The target, a SnoaL-like domain-containing protein from Bacillales: MEEKAALLAQHQLDAYNQQNIEEFLEVYSEDVVVRHFPGDEVVYSGKDKLRERYSLLFKNNPNQHAELLSRMVKGNIVIDHEYVTGRSNGQVIKAVAMYEILDNKIQKVWFVK

The starting design, an 87-residue minibinder: SNEEKIRAINAEIARLQRQLPGAEAKAEPAEAKLAQVRQKVGGKKNLSGSEAKELKQAEDESDKLQVPVIKLKQLRLILRRRAKALQ

Predicted complex (target, then binder):
Amino acid sequence: MEEKAALLAQHQLDAYNQQNIEEFLEVYSEDVVVRHFPGDEVVYSGKDKLRERYSLLFKNNPNQHAELLSRMVKGNIVIDHEYVTGRSNGQVIKAVAMYEILDNKIQKVWFVK
Amino acid sequence: SNEEKIRAINAEIARLQRQLPGAEAKAEPAEAKLAQVRQKVGGKKNLSGSEAKELKQAEDESDKLQVPVIKLKQLRLILRRRAKALQ
């Protein structure tokens, strides 16, 4: 489980860094839910919402790059600490994303506030 | 030349794409078994020792056979980027 979970998280990260929307979405479930952490606020629900959001993000930010600073893996959970640069507006983002894998897909994501 | 390098990379991508169906076919029975086991225990708060063992075994076998599939797809993604960078 842990090796598979890390590989799936890495695949979407590599696709993100190539602005490759189809490869990015390949590792997400149809019913994926993205939430904030802590709490239960839903940010996106469903793979179609991810497609809409990330297609626009990739189009508008062709030089965006998320550097993986550290990764923790426990069972089917991956926690990535990322440093994102190259946004068109010059913004730098420090992110912590948590992924839950089920059935060879990312089923849930949490972005730490 | 970059054209020769691109041709070599594309040949490797084609090789990976030819290997992928075989790897997927090897994983399919394990995935089907895992789905069957999950449906049988679906939603139970507590599993018996034998149910928990059967679920764990099905999960481990599916994971073992899926890792090669994921690695092939990941290498293909990396190679496509490398070829694009040479254009």
């Amino acid at each position: 489980m842990e090796e598979k979970a890390a590989l799936l998280a890495q695949h979407q990260l590599d696709a993100y860094n190539q602005q490759n929307i189809e490869e990015f979405l390949e590792v997400y479930s149809e019913d994926v839910v993205v939430r904030h952490f802590p709490g239960d606020e839903v940010v996106y629900s469903g793979k179609d919402k991810l497609r809409e959001r990330y297609s626009l993000l990739f189009k508008n930010n062709p030089n965006q790059h998320a550097e993986l600073l550290s990764r923790m893996v426990k069972g089917n959970i991956v926690i990535d600490h990322e440093y994102v640069t190259g946004r068109s507006n010059g913004q730098v983002i420090k992110a912590v994303a948590m992924y839950e894998i089920l059935d060879n897909k990312i089923q849930k994501v949490w972005f730490v506030k | 030349s970059n054209e020769e390098k691109i041709r070599a990379i594309n040949a490797e991508i084609a090789r990976l794409q030819r290997q992928l169906p075989g790897a997927e076919a090897k994983a399919e029975p394990a995935e089907a078994k895992l789905a069957q086991v999950r449906q049988k225990v679906g939603g139970k708060k507590n599993l018996s020792g034998s149910e928990a063992k059967e679920l764990k075994q099905a999960e481990d076998e599916s994971d073992k056979l899926q890792v090669p599939v994921i690695k092939l797809k990941q290498l293909r993604l990396i190679l496509r980027r490398r070829a694009k960078a040479l254009q």

The site is a mostly helical surface of the target, where Leu7, Leu8, His11, Ala15 and Gln18 lie among the charged Glu3, Lys4, Asp14, Glu23 and Glu26, with Met1, Asp103 and Asn104 in loops. The binder's second helix lies along this surface, and its first helix reaches the target's Asp103 and Asn104.

Nothing here is measured; every structure and every effect on binding is a model's prediction. Each step makes substitutions in the reference, the best design so far, and is judged against it. Only improvements are carried forward.

What do Ile70→Phe and Arg81→Met do to the interaction with the target? They are predicted to loosen it greatly. Both sit in the binder's second helix. Phe70 keeps isoleucine's contacts with target Lys4, Leu7 and Leu8 and adds Asn104, while Met81 rests on target Gln18 as arginine does. The ring may be too bulky, or the lost charge may matter; this pair cannot tell us which.

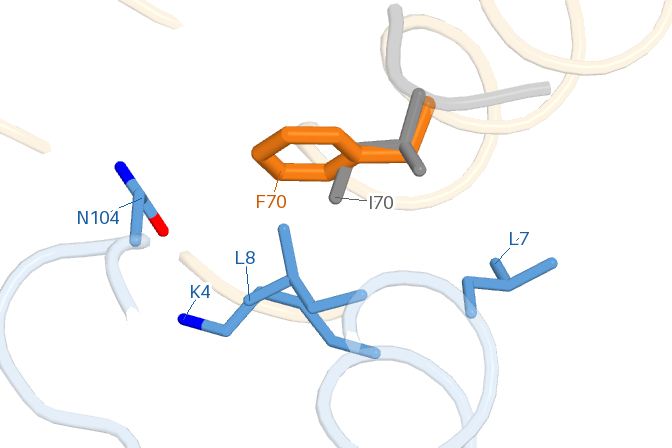
Ile70→Phe, with the old side chain gray, the new one orange, and target Lys4, Leu7, Leu8 and Asn104 blue. Here and below, any dashes link polar atoms that lie close in one sampled model; the description keeps to bonds found in a majority of the models.

Can Arg38→Tyr be regarded as beneficial for engagement of the target? No, it is modelled as detrimental. Arg38, in the first helix, forms a salt bridge with target Asp103, which the neutral tyrosine only grazes. Binder Glu31 also loses its hydrogen bond to target Asn104, so a poorer hold on this loop is the likely cause.

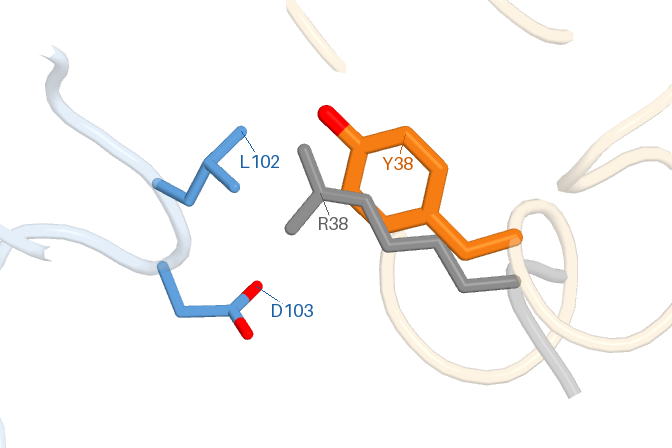
Arg38→Tyr beside target Leu102 and Asp103.

What does Asp63→Tyr do to affinity for the target? It sharply reduces the predicted affinity. From the second helix, Asp63 lies against target Met1 and Lys4, hydrogen-bonding to the backbone of the former and pairing with the charge of the latter. With tyrosine, the model finds no reliable placement. Presumably a large neutral ring cannot stand in for a compact carboxylate.

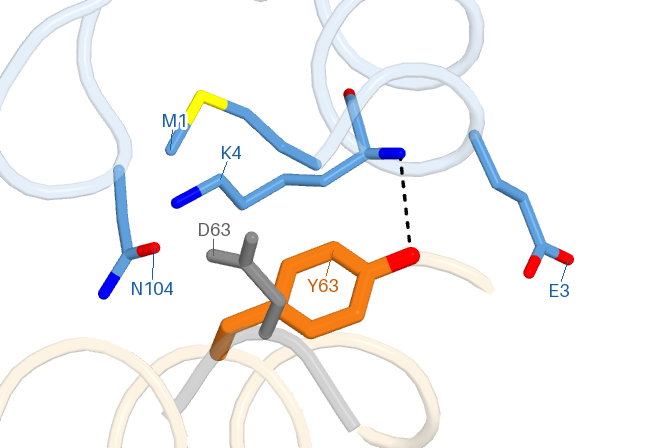
Asp63→Tyr with target Met1, Glu3, Lys4 and Asn104.

Does Ser62→Asp help or hurt? It helps, by prediction. Serine at this second-helix position hardly reaches target Asn104, whereas aspartate hydrogen-bonds to it and forms a salt bridge with target Lys4. These gains apparently outweigh the loss of binder Glu31's hydrogen bond to the same asparagine. Asp62 joins the reference.

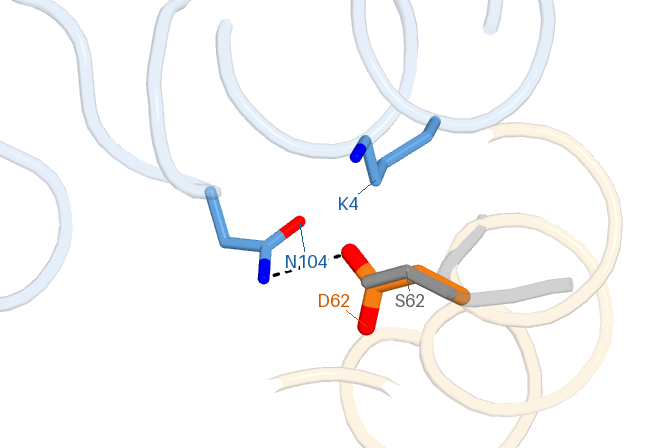
Ser62→Asp beside target Lys4 and Asn104.

Can you say what Asp62→Tyr does to the interaction? It loosens the modelled interaction considerably. Tyrosine leans on target Asp103 and Asn104 and hydrogen-bonds to the Asp103 backbone, but gives up aspartate's bonds to Lys4 and Asn104. Binder Gln66 and Ile70 gain interactions with target Asn104, while binder Val67 leaves target Glu3 and Leu7. Extra loop contact seems a poor exchange for the salt bridge and helix packing.

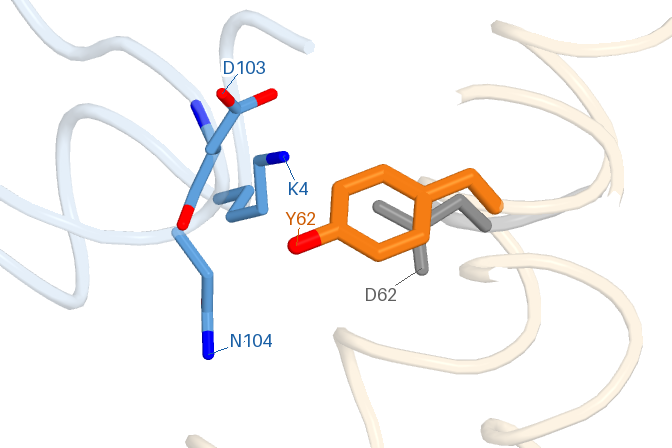
Asp62→Tyr with target Lys4, Asp103 and Asn104.

Are Lys71→Gln and Leu77→Trp beneficial for engagement? No, they are computed to be highly detrimental. In the reference's second helix, Lys71 pairs with target Glu3 and lies on Leu7, while Leu77 nestles among target His11, Asp14, Ala15, Gln18 and Glu23. The altered binder docks differently: Gln71 meets target Ser70, Met72 and Ile79, and Trp77 meets target Phe37, Asp40, Met98 and Trp110. Lost charge, added bulk or both could disfavor the original site.

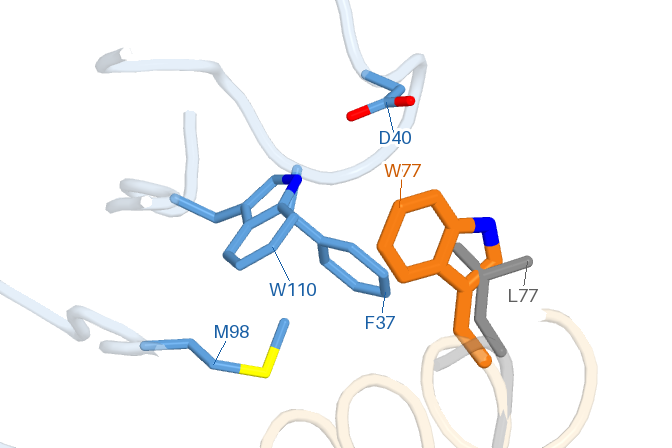
Leu77→Trp, with the old binder overlaid on the new pose, near target Phe37, Asp40, Met98 and Trp110.

Please excuse the basic question, but what does Leu77→Ile do to affinity? It reduces the expected affinity steeply. Isoleucine retains the backbone hydrogen bond to target Gln18 and still touches His11, Asp14 and Glu23, but no longer packs against Ala15 or Gln18. The two side chains are isomers, so shape probably matters: branching nearer the backbone seems to fit this hollow less well.

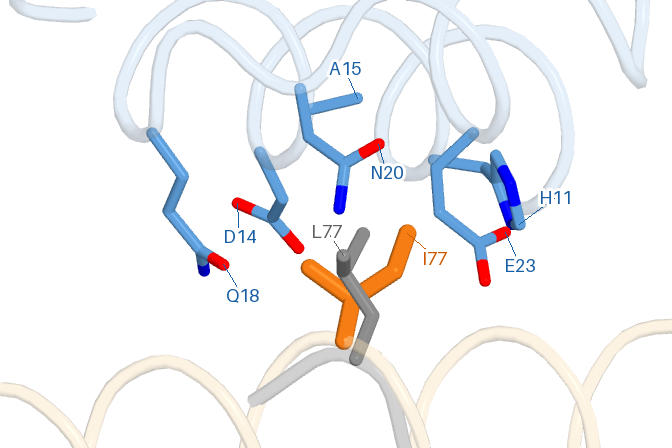
Leu77→Ile among target His11, Asp14, Ala15, Gln18, Asn20 and Glu23.

Do Arg76→Tyr and Arg81→Ser help or hurt? They hurt badly in the model. In the second helix, Tyr76 merely brushes target Glu23, with which arginine forms a salt bridge, and binder Arg80 loses its own bridge to that glutamate. Ser81 still contacts target Gln18. Lost charge pairing is a plausible cause, although neither substitution is tested alone.

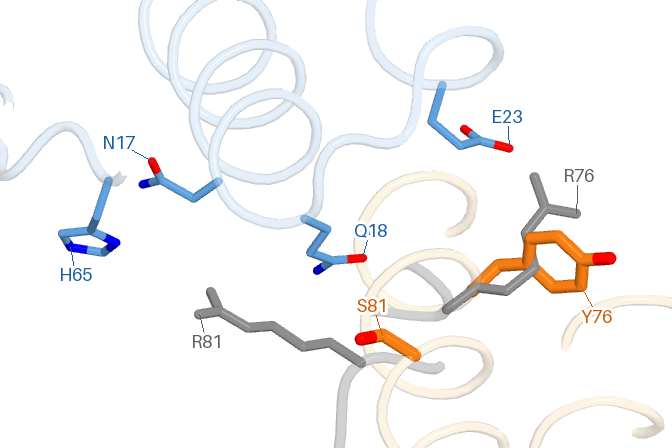
Arg76→Tyr and Arg81→Ser with target Asn17, Gln18, Glu23 and His65.

What do Gln66→Met and Val67→Ile do to the interaction? They are predicted to tighten it. These second-helix positions keep their partners: target Asn104 for position 66, and target Glu3, Lys4 and Leu7 for position 67. More nonpolar surface may improve the existing packing, but the contacts do not show which substitution is responsible. Both join Asp62 in the reference.

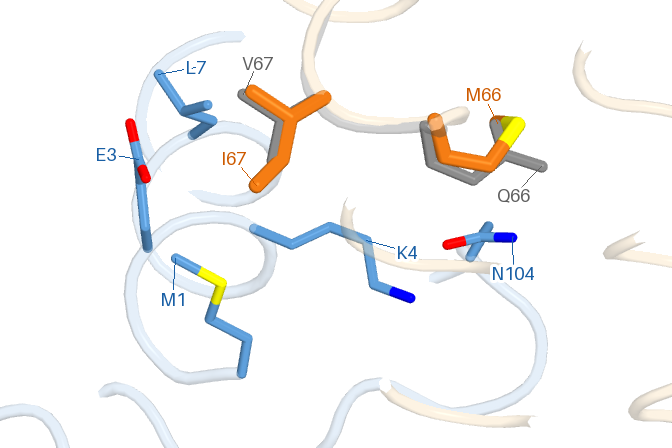
Gln66→Met and Val67→Ile with target Met1, Glu3, Lys4, Leu7 and Asn104.

Can Lys73→Met be regarded as beneficial? No, the prediction is strongly detrimental. Lys73, in the second helix, lies against target Glu26 and forms a salt bridge with it. Methionine still touches Glu26 and adds target His11, and binder Leu77 picks up target Asn20. The added packing apparently cannot replace the positive charge.

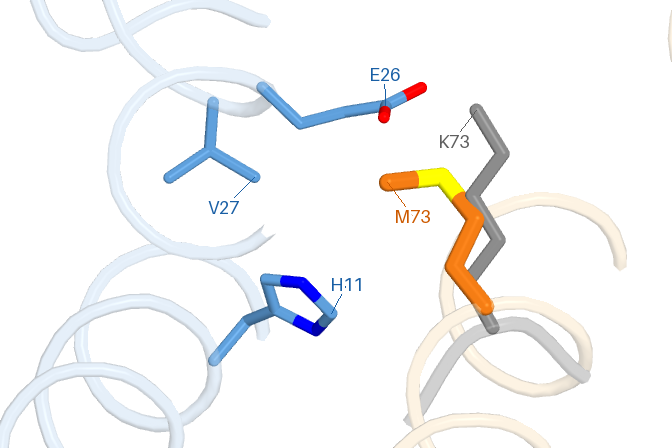
Lys73→Met beside target His11, Glu26 and Val27.

What does Glu24→Arg do to affinity? It leaves the predicted affinity about where it is. Neither side chain at this first-helix position makes lasting contact with the target, which probably explains why even a charge reversal is tolerated. The reference keeps Glu24.

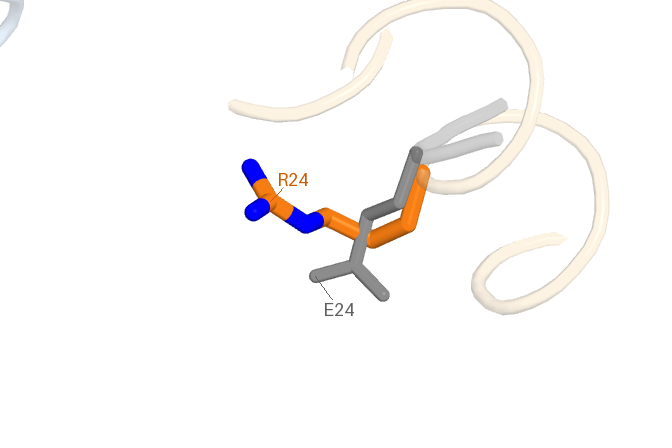
Glu24→Arg, with no target residue near enough to draw.

Do Arg15→Gln and Lys73→Met help or hurt? They hurt computed binding a great deal. Binder position 15, in the first helix, has no consistent target partner before or after. Met73 again touches target His11 and Glu26 without the salt bridge, and its effect alone is enough to account for the result.

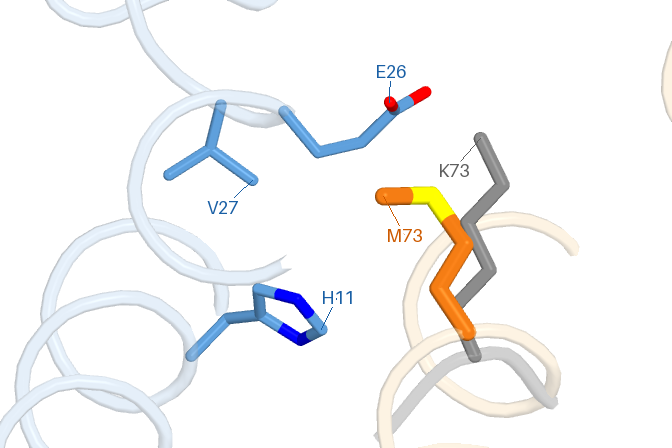
Lys73→Met with target His11, Glu26 and Val27.

Can you say what Arg81→Glu does to the interaction? It loosens it, according to the model. Both side chains rest against target Gln18, so the contacts offer no explanation. One possibility is that a negative charge is unwelcome near a target surface already bearing Asp14 and Glu23.

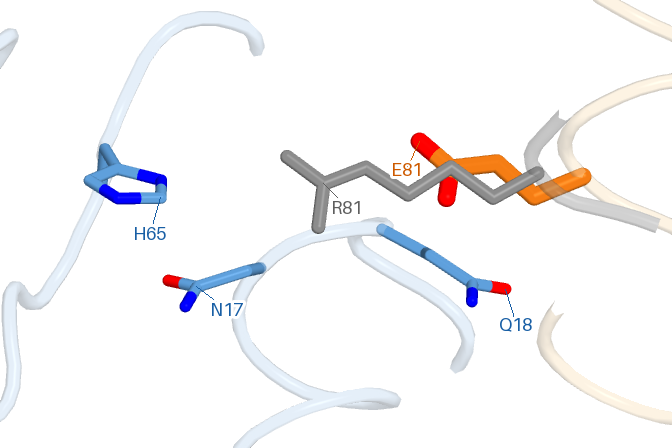
Arg81→Glu near target Asn17, Gln18 and His65.

Are Arg15→Gln and Glu24→Arg beneficial for engagement? No, they are predicted to be inconsequential. Neither first-helix position engages the target steadily in either form, and the reference stands. This supports the inference that Met73 causes the loss when paired with Gln15.

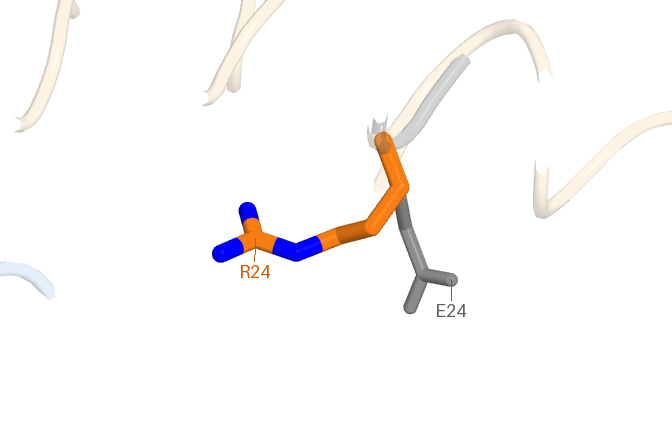
Glu24→Arg, with no target residue within drawing distance.

What do Ile67→Leu and Arg76→Thr do to affinity? They reduce the modelled affinity markedly. Leu67 keeps the contacts with target Glu3, Lys4 and Leu7, and binder Gln74 gains one with target His11. However, Thr76 has no stable hold on the target, and the bridges from binder positions 76 and 80 to target Glu23 disappear. This echoes the step containing Tyr76, though Leu67 may share the blame.

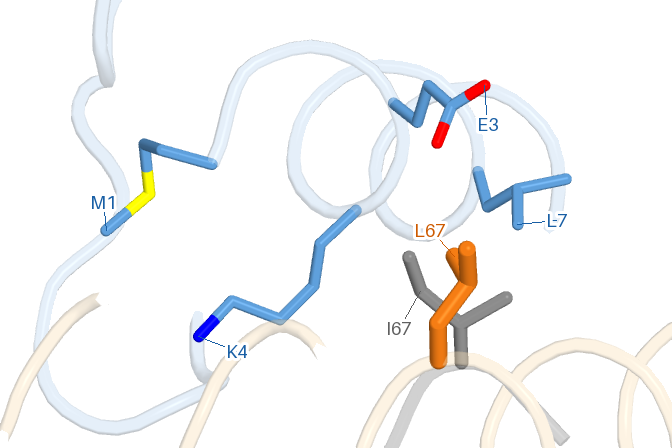
Ile67→Leu beside target Met1, Glu3, Lys4 and Leu7.

Do Val41→Ile and Lys73→Met help or hurt? They are expected to hurt severely. Position 41, in the first helix, makes no persistent target contact with either side chain. Met73 trades the bridge to target Glu26 for contact with His11, the likely source of the loss, and a new hydrogen bond from binder Gln74 to that histidine does not compensate.

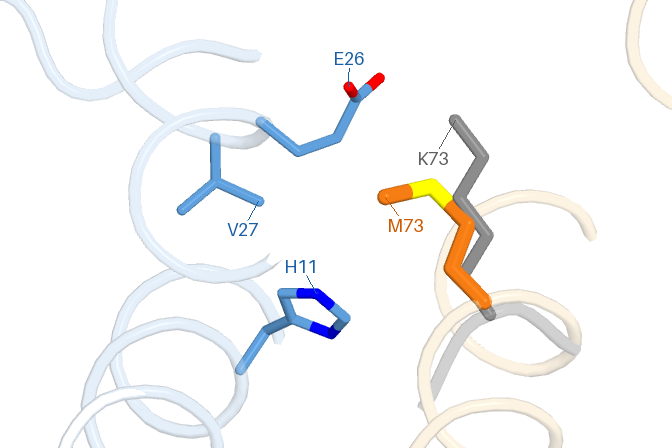
Lys73→Met near target His11, Glu26 and Val27.

What do Leu16→Val and Lys73→Met do to the interaction? They loosen the predicted interaction. First-helix position 16 stays out of regular contact with the target, and Met73 once more touches target His11 and Glu26 with no charge to offer. The loss is milder than in the other Met73 designs, for reasons the contacts do not reveal.

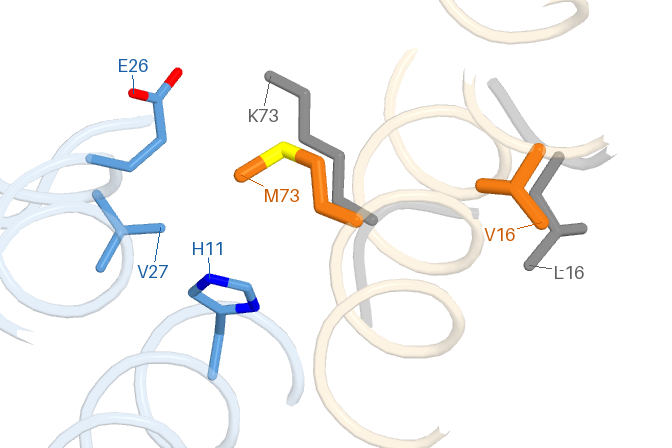
Leu16→Val and Lys73→Met with target His11, Glu26 and Val27.

Can Leu77→Val be regarded as beneficial? No, it is computed to be detrimental. Valine keeps the backbone hydrogen bond to target Gln18 and its contacts with Asp14 and Glu23, but loses the packing against His11, Ala15 and Gln18. Like isoleucine, it seems to lack leucine's fit. Why it costs less than isoleucine is not apparent from the contacts.

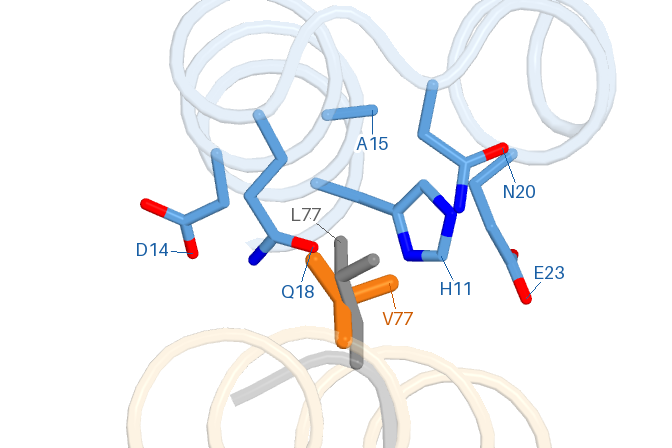
Leu77→Val among target His11, Asp14, Ala15, Gln18, Asn20 and Glu23.

What does Lys73→His do to affinity? It greatly reduces the predicted affinity. Histidine loses both the packing and the salt bridge with target Glu26, and only skims target His11. Since it is shorter than lysine and mostly neutral, it suggests, as methionine does, that this position needs a long, positively charged side chain.

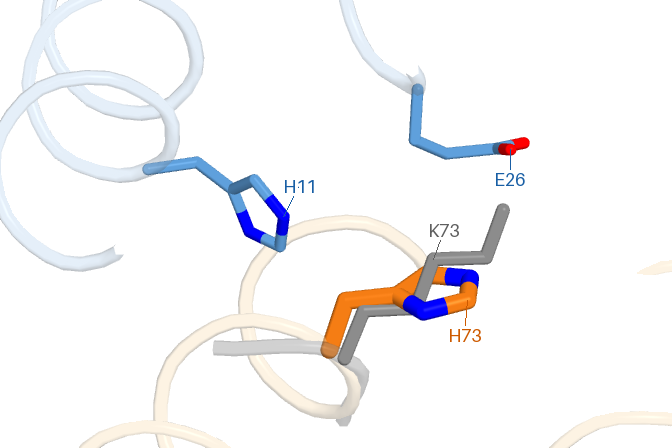
Lys73→His beside target His11 and Glu26.

The best design overall, predicted to improve on the start, carries Ser62→Asp, Gln66→Met and Val67→Ile: SNEEKIRAINAEIARLQRQLPGAEAKAEPAEAKLAQVRQKVGGKKNLSGSEAKELKQAEDEDDKLMIPVIKLKQLRLILRRRAKALQ

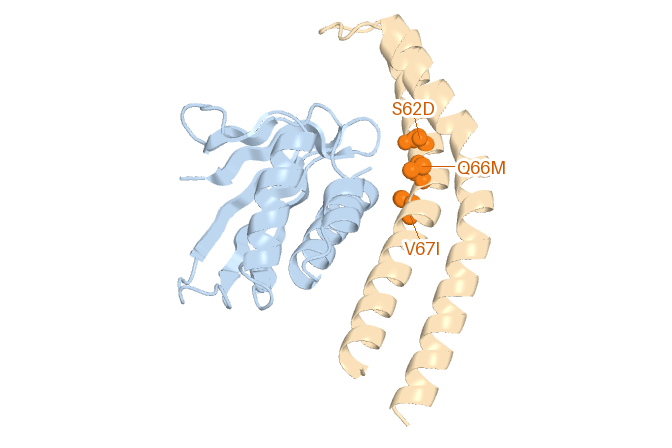
The whole final complex, with the target pale blue, the binder pale orange, and side chains that differ from the start as orange spheres.

The predictions favor a helix with closely fitted nonpolar side chains flanked by matching charges, an interface modelled with confidence. Binder Ile67 and Ile70 cover the target's Lys4 and Leu7, and binder Met66 rests on target Asn104, with Met66 and Ile67 supported only as a pair. At binder position 77, leucine suits the hollow around target His11, Ala15 and Gln18 better than isoleucine or valine.

The favored charges are aspartates at binder positions 62 and 63 for target Lys4, and basic residues for the target's acids: Arg38 for Asp103, Lys73 for Glu26 and, on less direct evidence, Lys71 for Glu3 and Arg76 and Arg80 for Glu23. Arginine is also preferred to glutamate at binder position 81.

The predictions argue against exchanging these salt bridges for extra packing, and no design that introduces an aromatic ring at the interface fares well. The substitutions tried at binder positions 15 and 24, away from the site, offer no expected gain.